# Mutational analysis of a minibinder against a bacterial DUF2004 protein

The target was a bacterial DUF2004 domain-containing protein, or possibly a single domain of it. The site spanned a helix, several strands and neighbouring loops, and it mixed many acidic side chains with a few aromatic and aliphatic ones.

Target sequence: MVSNADEIAKREKAARAAIRHAFGTEEDEFGATLFVSHHIDEIDANYWQAHLGSNKPEPVQILDLLELRSHWGDDGDDGIEVFDFTLPDSVTDYVLSVRFDEAGEVEDISMES

The binder was a 65-residue, arginine-rich chain of two helices joined by a loop.

Starting sequence: VSRARRYARMLRSHLEKFARFARRVIRKFRRGRLTRAVIRRFIRSFRFIVDLLRRFLREVRRELQ

Co-folded model of the target and the binder:
Amino acid sequence: MVSNADEIAKREKAARAAIRHAFGTEEDEFGATLFVSHHIDEIDANYWQAHLGSNKPEPVQILDLLELRSHWGDDGDDGIEVFDFTLPDSVTDYVLSVRFDEAGEVEDISMES
Amino acid sequence: VSRARRYARMLRSHLEKFARFARRVIRKFRRGRLTRAVIRRFIRSFRFIVDLLRRFLREVRRELQ
Repeated sequence: MVSNADEIAKREKAARAAIRHAFGTEEDEFGATLFVSHHIDEIDANYWQAHLGSNKPEPVQILDLLELRSHWGDDGDDGIEVFDFTLPDSVTDYVLSVRFDEAGEVEDISMES
Repeated sequence: VSRARRYARMLRSHLEKFARFARRVIRKFRRGRLTRAVIRRFIRSFRFIVDLLRRFLREVRRELQ
């Protein structure tokens, strides 16, 4: 029997894997690929230096820096259908959202607010 | 590709997603299943579209001057 906390941890891991696999593909134009390129363009180099030790981050470093901000679903704030990731220290109001379908598979990855 | 064109494509894509989300919101309302969580996310989705429009217009202004 899988607890709700165990399912959340499982889905967070699956979401991070899906993000890395989608990055750079044509289908991910408005997902992880956009999130990375947007934030490289908009965030000050001092942020990258402080968090990554480099003022010129590589995409994989930015993806590894993502924190789970929240999860939610159509039925409420305790849902497990959508997982919102963002960057540390509230440097951005944007999130990278991963949506799961009814079968528990990743359905969509999108940069959102 | 110019930054203005990039934001225009983002705006179009998110407007299409917003239209689908709006239909889902209306359906949940009719069924008595609309929650505060869905309302908050719907409002944030709209705010993101406004942000994309502002960024698009900023880049258009730069290209004109």

All structures were computed, and every effect came from comparing predicted interfaces rather than from measurement. Each variant was made from, and compared with, the working design, meaning the best design up to that point.

## 1. R9->M

Binder R9, in the first helix, formed a salt bridge with target E29. In the R9->M variant, binding was predicted to be about as strong as in the working design. Methionine made no consistent contact with the target, which suggested that the lost salt bridge had contributed little. The mutation was not kept.

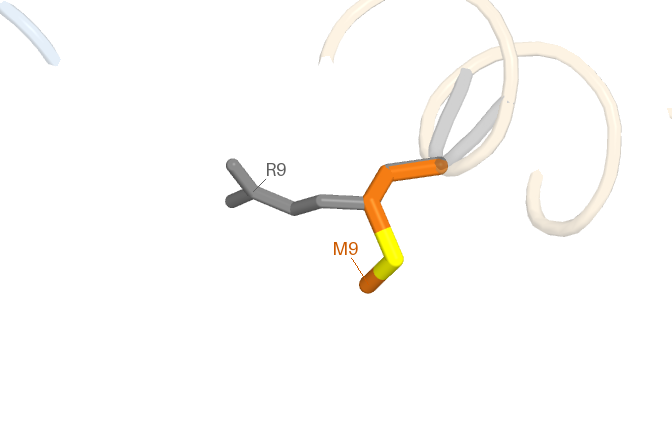
Close-up of R9->M with the earlier binder superposed on the new pose, the old side chain gray and the new one orange; target residues, blue in close-ups, were too distant to draw here. Throughout, dashed lines are the polar contacts of just the one model drawn; the description keeps to bonds found in a majority of the models.

## 2. R6->P

Binder R6, early in the first helix, only grazed target S37. Modelled in complex with the target, the R6->P variant appeared to be a weaker binder and was discarded. It could not be placed reliably, so its contacts were unknown. Proline lacks the backbone amide hydrogen that a helix uses for hydrogen bonding, and it may have distorted this stretch.

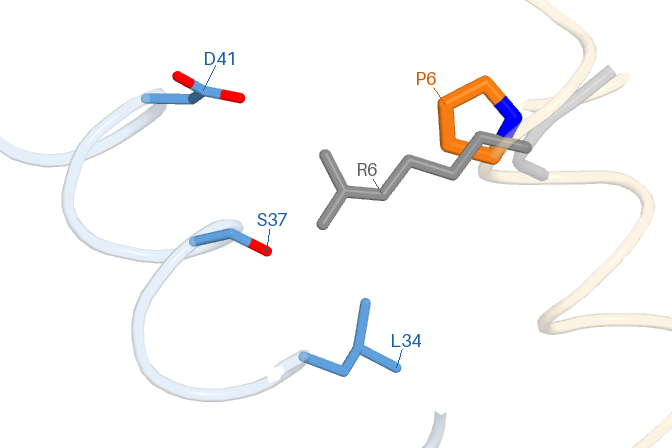
R6->P superposed on the earlier design's pose, with target L34, S37 and D41.

## 3. F46->Y

Binder F46, in the second helix, had no persistent contact with the target. Following F46->Y, the target was expected to be bound about as well as by the working design. Tyrosine likewise stayed out of the interface, so its added hydroxyl probably had no target partner. F46 was retained.

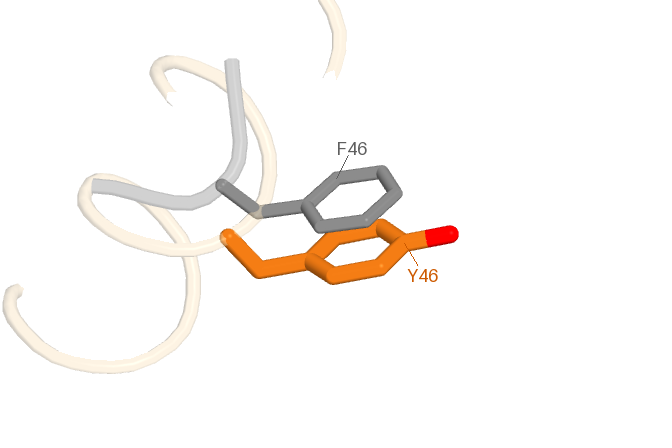
Close-up of F46->Y, with no target residue near enough to draw.

## 4. F48->R

Binder F48, in the second helix, lay against target Y94, M111, E112 and S113. For F48->R, the computed verdict was a loss, and phenylalanine stayed. The model gave no dependable placement for the arginine. Although a positive charge might seem suited to target E112, a flexible, charged side chain was probably a poor substitute for a ring resting against tyrosine and methionine.

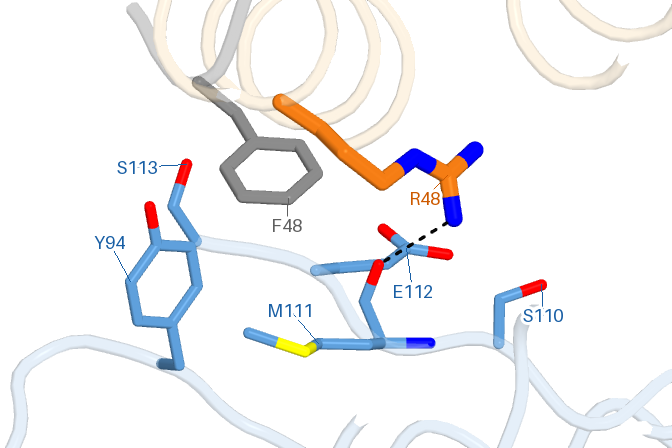
F48->R beside target Y94, S110, M111, E112 and S113.

## 5. R55->M

Binder R55, late in the second helix, formed a salt bridge with target E42. The R55->M variant's predicted grip on the target was no tighter or looser than before. Methionine gave up the charge pair and only brushed target Y94, so the salt bridge seemed dispensable. The working design was unchanged.

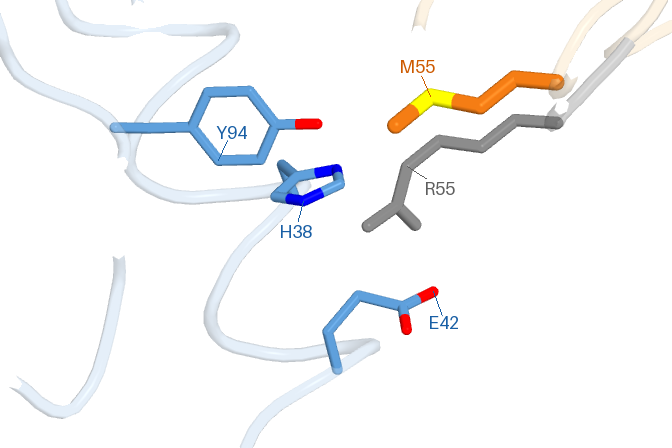
R55->M with target H38, E42 and Y94.

## 6. K28->R

Binder K28, toward the end of the first helix, rested against target D74. In the K28->R variant, the computed association was about as strong as in the working design. The new geometry was uncertain, but keeping a positive charge beside the target's acidic loop plausibly made the exchange neutral. Lysine was retained.

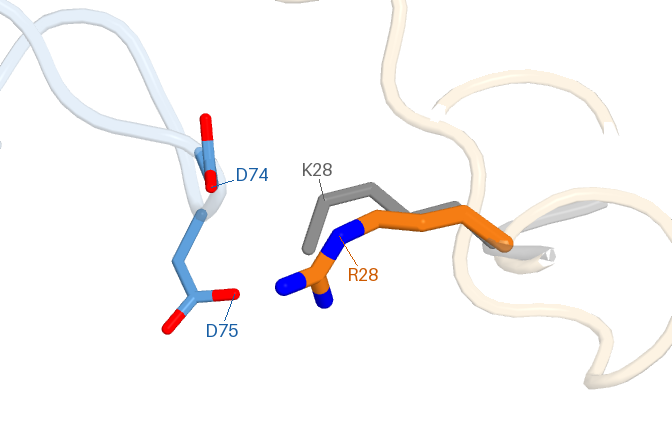
K28->R overlaid on the earlier design's pose, with target D74 and D75.

## 7. R33->E

Binder R33, in the connecting loop, made marginal contact with target D75. The modelled R33->E variant seemed no different as a binder and was not adopted. No trustworthy arrangement emerged for the glutamate. A charge reversal near aspartate could have been repulsive, so the result hinted that this position was peripheral.

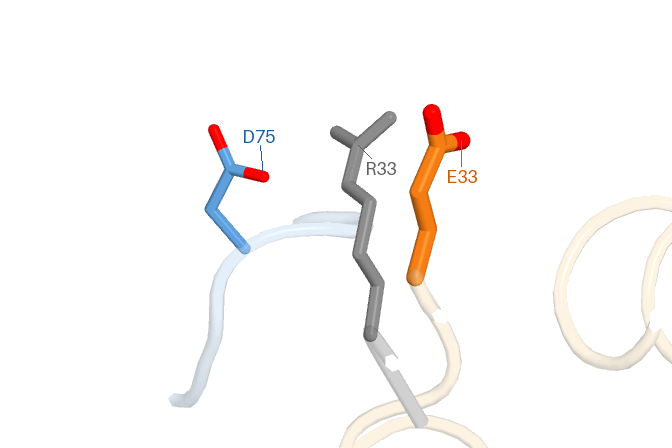
R33->E beside target D75.

## 8. R9->L

Leucine replaced binder R9, the first-helix partner of target E29. After R9->L, the target was predicted to be held about as well as by the working design. Like methionine, leucine found no lasting contact. The two variants together suggested that this salt bridge was worth little, as is common for charge pairs exposed to water. R9 remained.

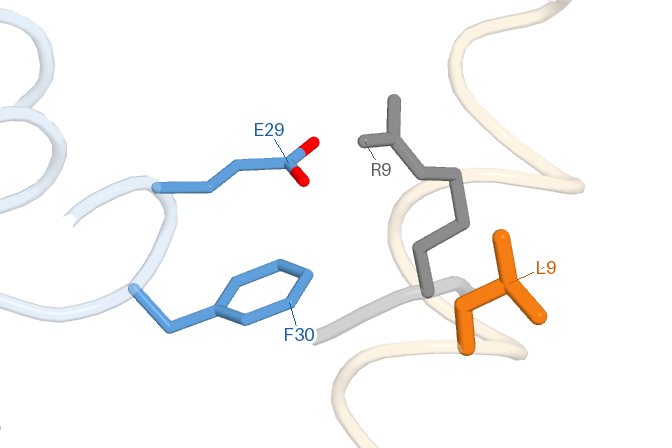
R9->L with target E29 and F30.

## 9. R24->L

Binder R24, in the first helix, sat close to the like charge of target R99. The prediction for R24->L came out as a loss, and the mutation was rejected. Leucine could not be positioned with confidence, so no contacts accounted for the result. Any relief of repulsion was apparently outweighed, perhaps by the removal of a positive charge near the target's acidic loop.

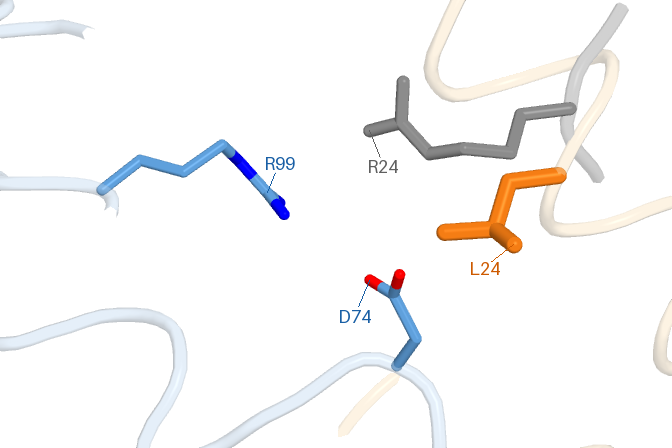
R24->L with target D74 and R99.

## 10. R24->K

Lysine replaced the same binder arginine, preserving the positive charge near target R99. The R24->K variant's modelled hold on the target was about as tight as before. K24 formed a salt bridge with target D74. Set beside the leucine result, this suggested that the position favored a positive side chain, with either one serving. The mutation was not carried forward.

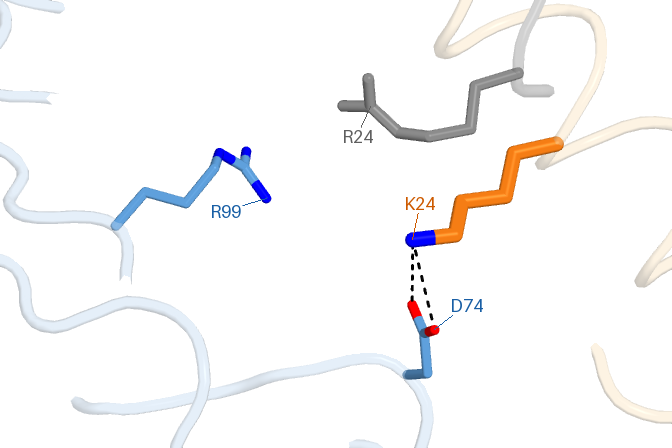
R24->K with target D74 and R99.

## 11. R3->N

Binder R3, at the start of the first helix, had no stable partner on the target. In the R3->N variant, predicted binding was about as strong as in the working design. The asparagine's placement was unresolved, but the outcome fitted a position that contributed little in this design. Arginine stayed.

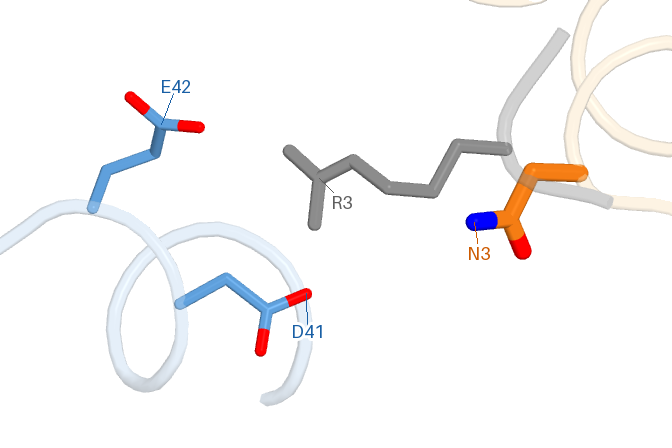
R3->N with target D41 and E42.

## 12. R55->F

An aromatic ring replaced binder R55, the second-helix partner of target E42. Modelled with the target, the R55->F variant appeared neither stronger nor weaker and was set aside. Its contacts could not be assigned reliably. As with methionine, losing the charge seemed to carry no net cost.

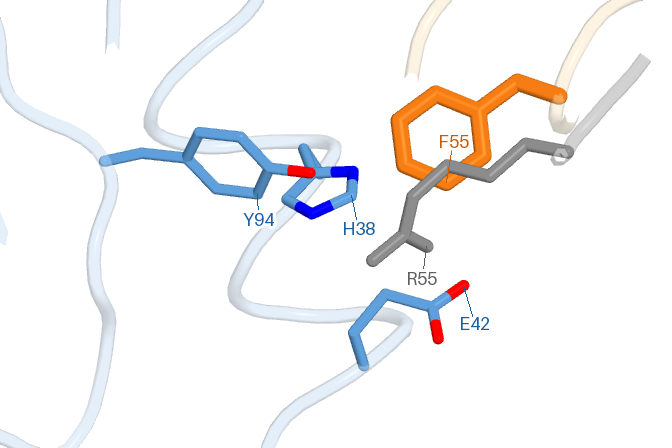
R55->F with target H38, E42 and Y94.

## 13. R55->L

Binder R55, still paired with target E42, was next changed to a branched aliphatic residue. Following R55->L, the target was expected to be bound about as well as before. Leucine made only glancing contact with target Y94. Elsewhere, binder R9, M10 and F21 gained contacts with target F30, M111 and W72, respectively, but these evidently brought no net benefit. The starting sequence remained the working design.

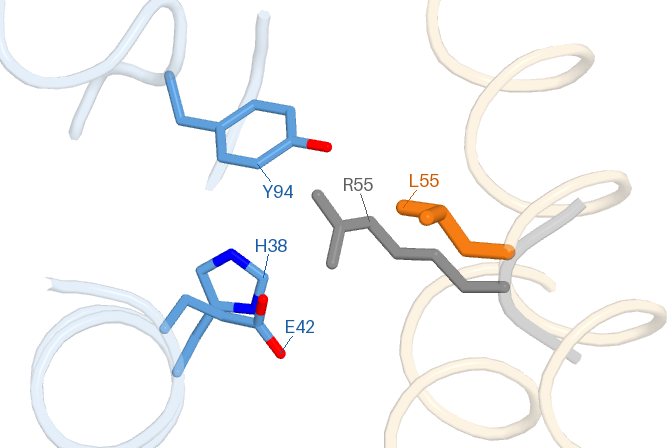
R55->L with target H38, E42 and Y94.

## 14. R54->Y

Binder R54, in the second helix, did not consistently reach the target. The computed verdict on R54->Y was neutral. Tyrosine did not engage the target either, which probably explained why so different a side chain had so little effect. The mutation was dropped.

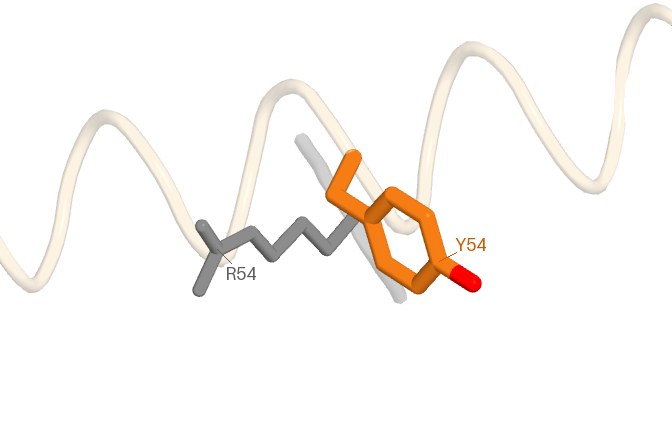
Close-up of R54->Y, with no target residue within drawing range.

## 15. S13->H

Binder S13, in the first helix, lay just within reach of target F30. The S13->H variant's predicted grip was far tighter than before, and it became the working design.

Histidine packed against target F30, probably because its imidazole ring offered the phenyl ring a broader surface than serine could. Elsewhere, binder R6 gained a salt bridge with target D41, while binder R44 lost its packing against target S113. These distant changes suggested that the binder had also shifted in a way that engaged the first helix more closely.

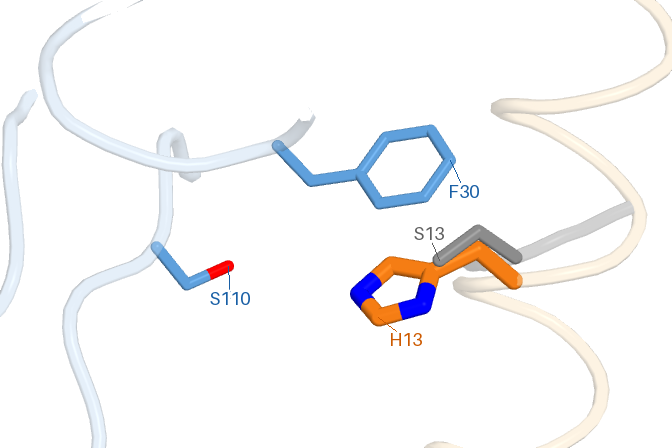
S13->H with target F30 and S110.

## 16. M10->A

Binder M10, one helical turn from H13, packed against target F30 and L34. In the M10->A variant, binding was predicted to be far stronger than in the working design, and the mutation was carried forward alongside H13.

Alanine kept the contact with target F30 but no longer reached L34. Binder R6 now lay against target L34 and S37, and binder R3 formed a salt bridge with target D41. The likely explanation was that methionine had acted as a spacer. A small residue that favors helices may have let the start of the first helix settle nearer the target, bringing its neighbours into contact.

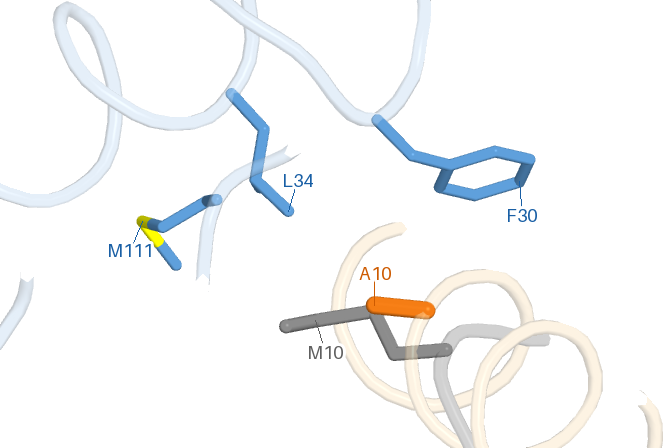
M10->A with target F30, L34 and M111.

## 17. R55->L

In the working design containing A10 and H13, binder R55 rested on target H38, formed a salt bridge with E42 and hydrogen-bonded to Y94. Modelled in this complex, the R55->L variant appeared to be a stronger binder and was adopted.

Leucine kept the packing against target H38 and gave up both polar interactions. The same mutation had been neutral in the starting design, where leucine did not pack against H38. The first-helix mutations may therefore have brought position 55 to a spot where a compact nonpolar residue could cover H38 without the cost of stripping water from a charge. The contacts alone did not establish this.

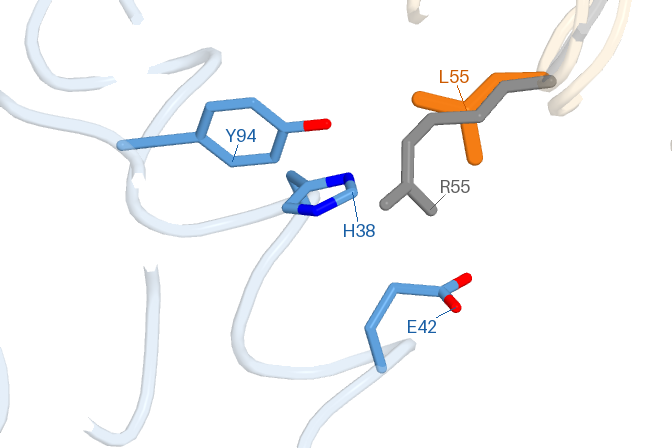
R55->L shown near target H38, E42 and Y94.

## The final design

The best design overall combined S13->H, M10->A and R55->L. It was predicted to bind far better than the starting design, and its interface was modelled with confidence.

Final sequence: VSRARRYARALRHHLEKFARFARRVIRKFRRGRLTRAVIRRFIRSFRFIVDLLRLFLREVRRELQ

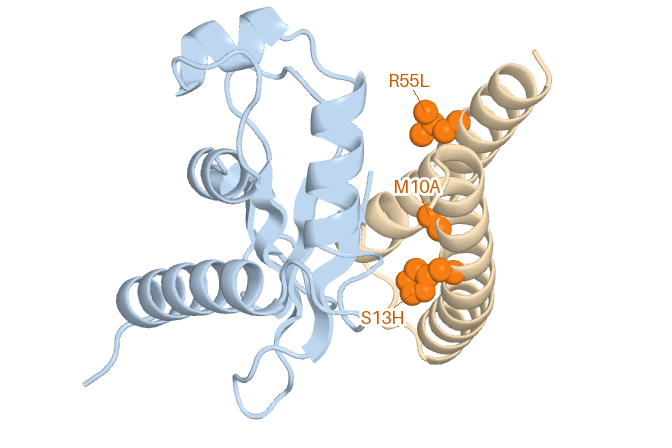
The whole final complex, with the target pale blue, the binder pale orange and the side chains that differ from the start shown as orange spheres.

## What the predictions favored

The predictions favored a ring from each binder helix against the target's nonpolar surfaces. Binder H13 met target F30, while binder F48 covered target Y94 and M111 through S113. Position 10 did much better with small alanine than with methionine, even though methionine itself touched more of the target. Leucine at position 55, against target H38, was preferred only once A10 and H13 were present, so a neutral mutation could merit retesting after the interface changed.

Around these contacts, positive binder residues matched the acidic site. In the final model, binder R3 and R6 paired with target D41, binder K17 with target D108 and E112, and binder R58 with target E42. Binder K28, R33 and R40 met target loop residues D74, D75 and D77, and binder R41 lay on target W72 while pairing with D84. Hydrogen bonds joined binder Y7, H14 and D51 to target H38, the M111 backbone and Y94, respectively. Many of these positions were never mutated, and not every charge appeared essential: positions 9 and 33 tolerated replacement in the starting design.

The predictions argued against proline at binder position 6, arginine at 48 and leucine at 24, and mutations outside the interface at 46 and 54 gained nothing. Overall, they favored an unbroken first helix with a small residue at 10, a ring at 13 and a positive charge at 24, alongside a second helix with an aromatic residue at 48 and a compact hydrophobic one at 55.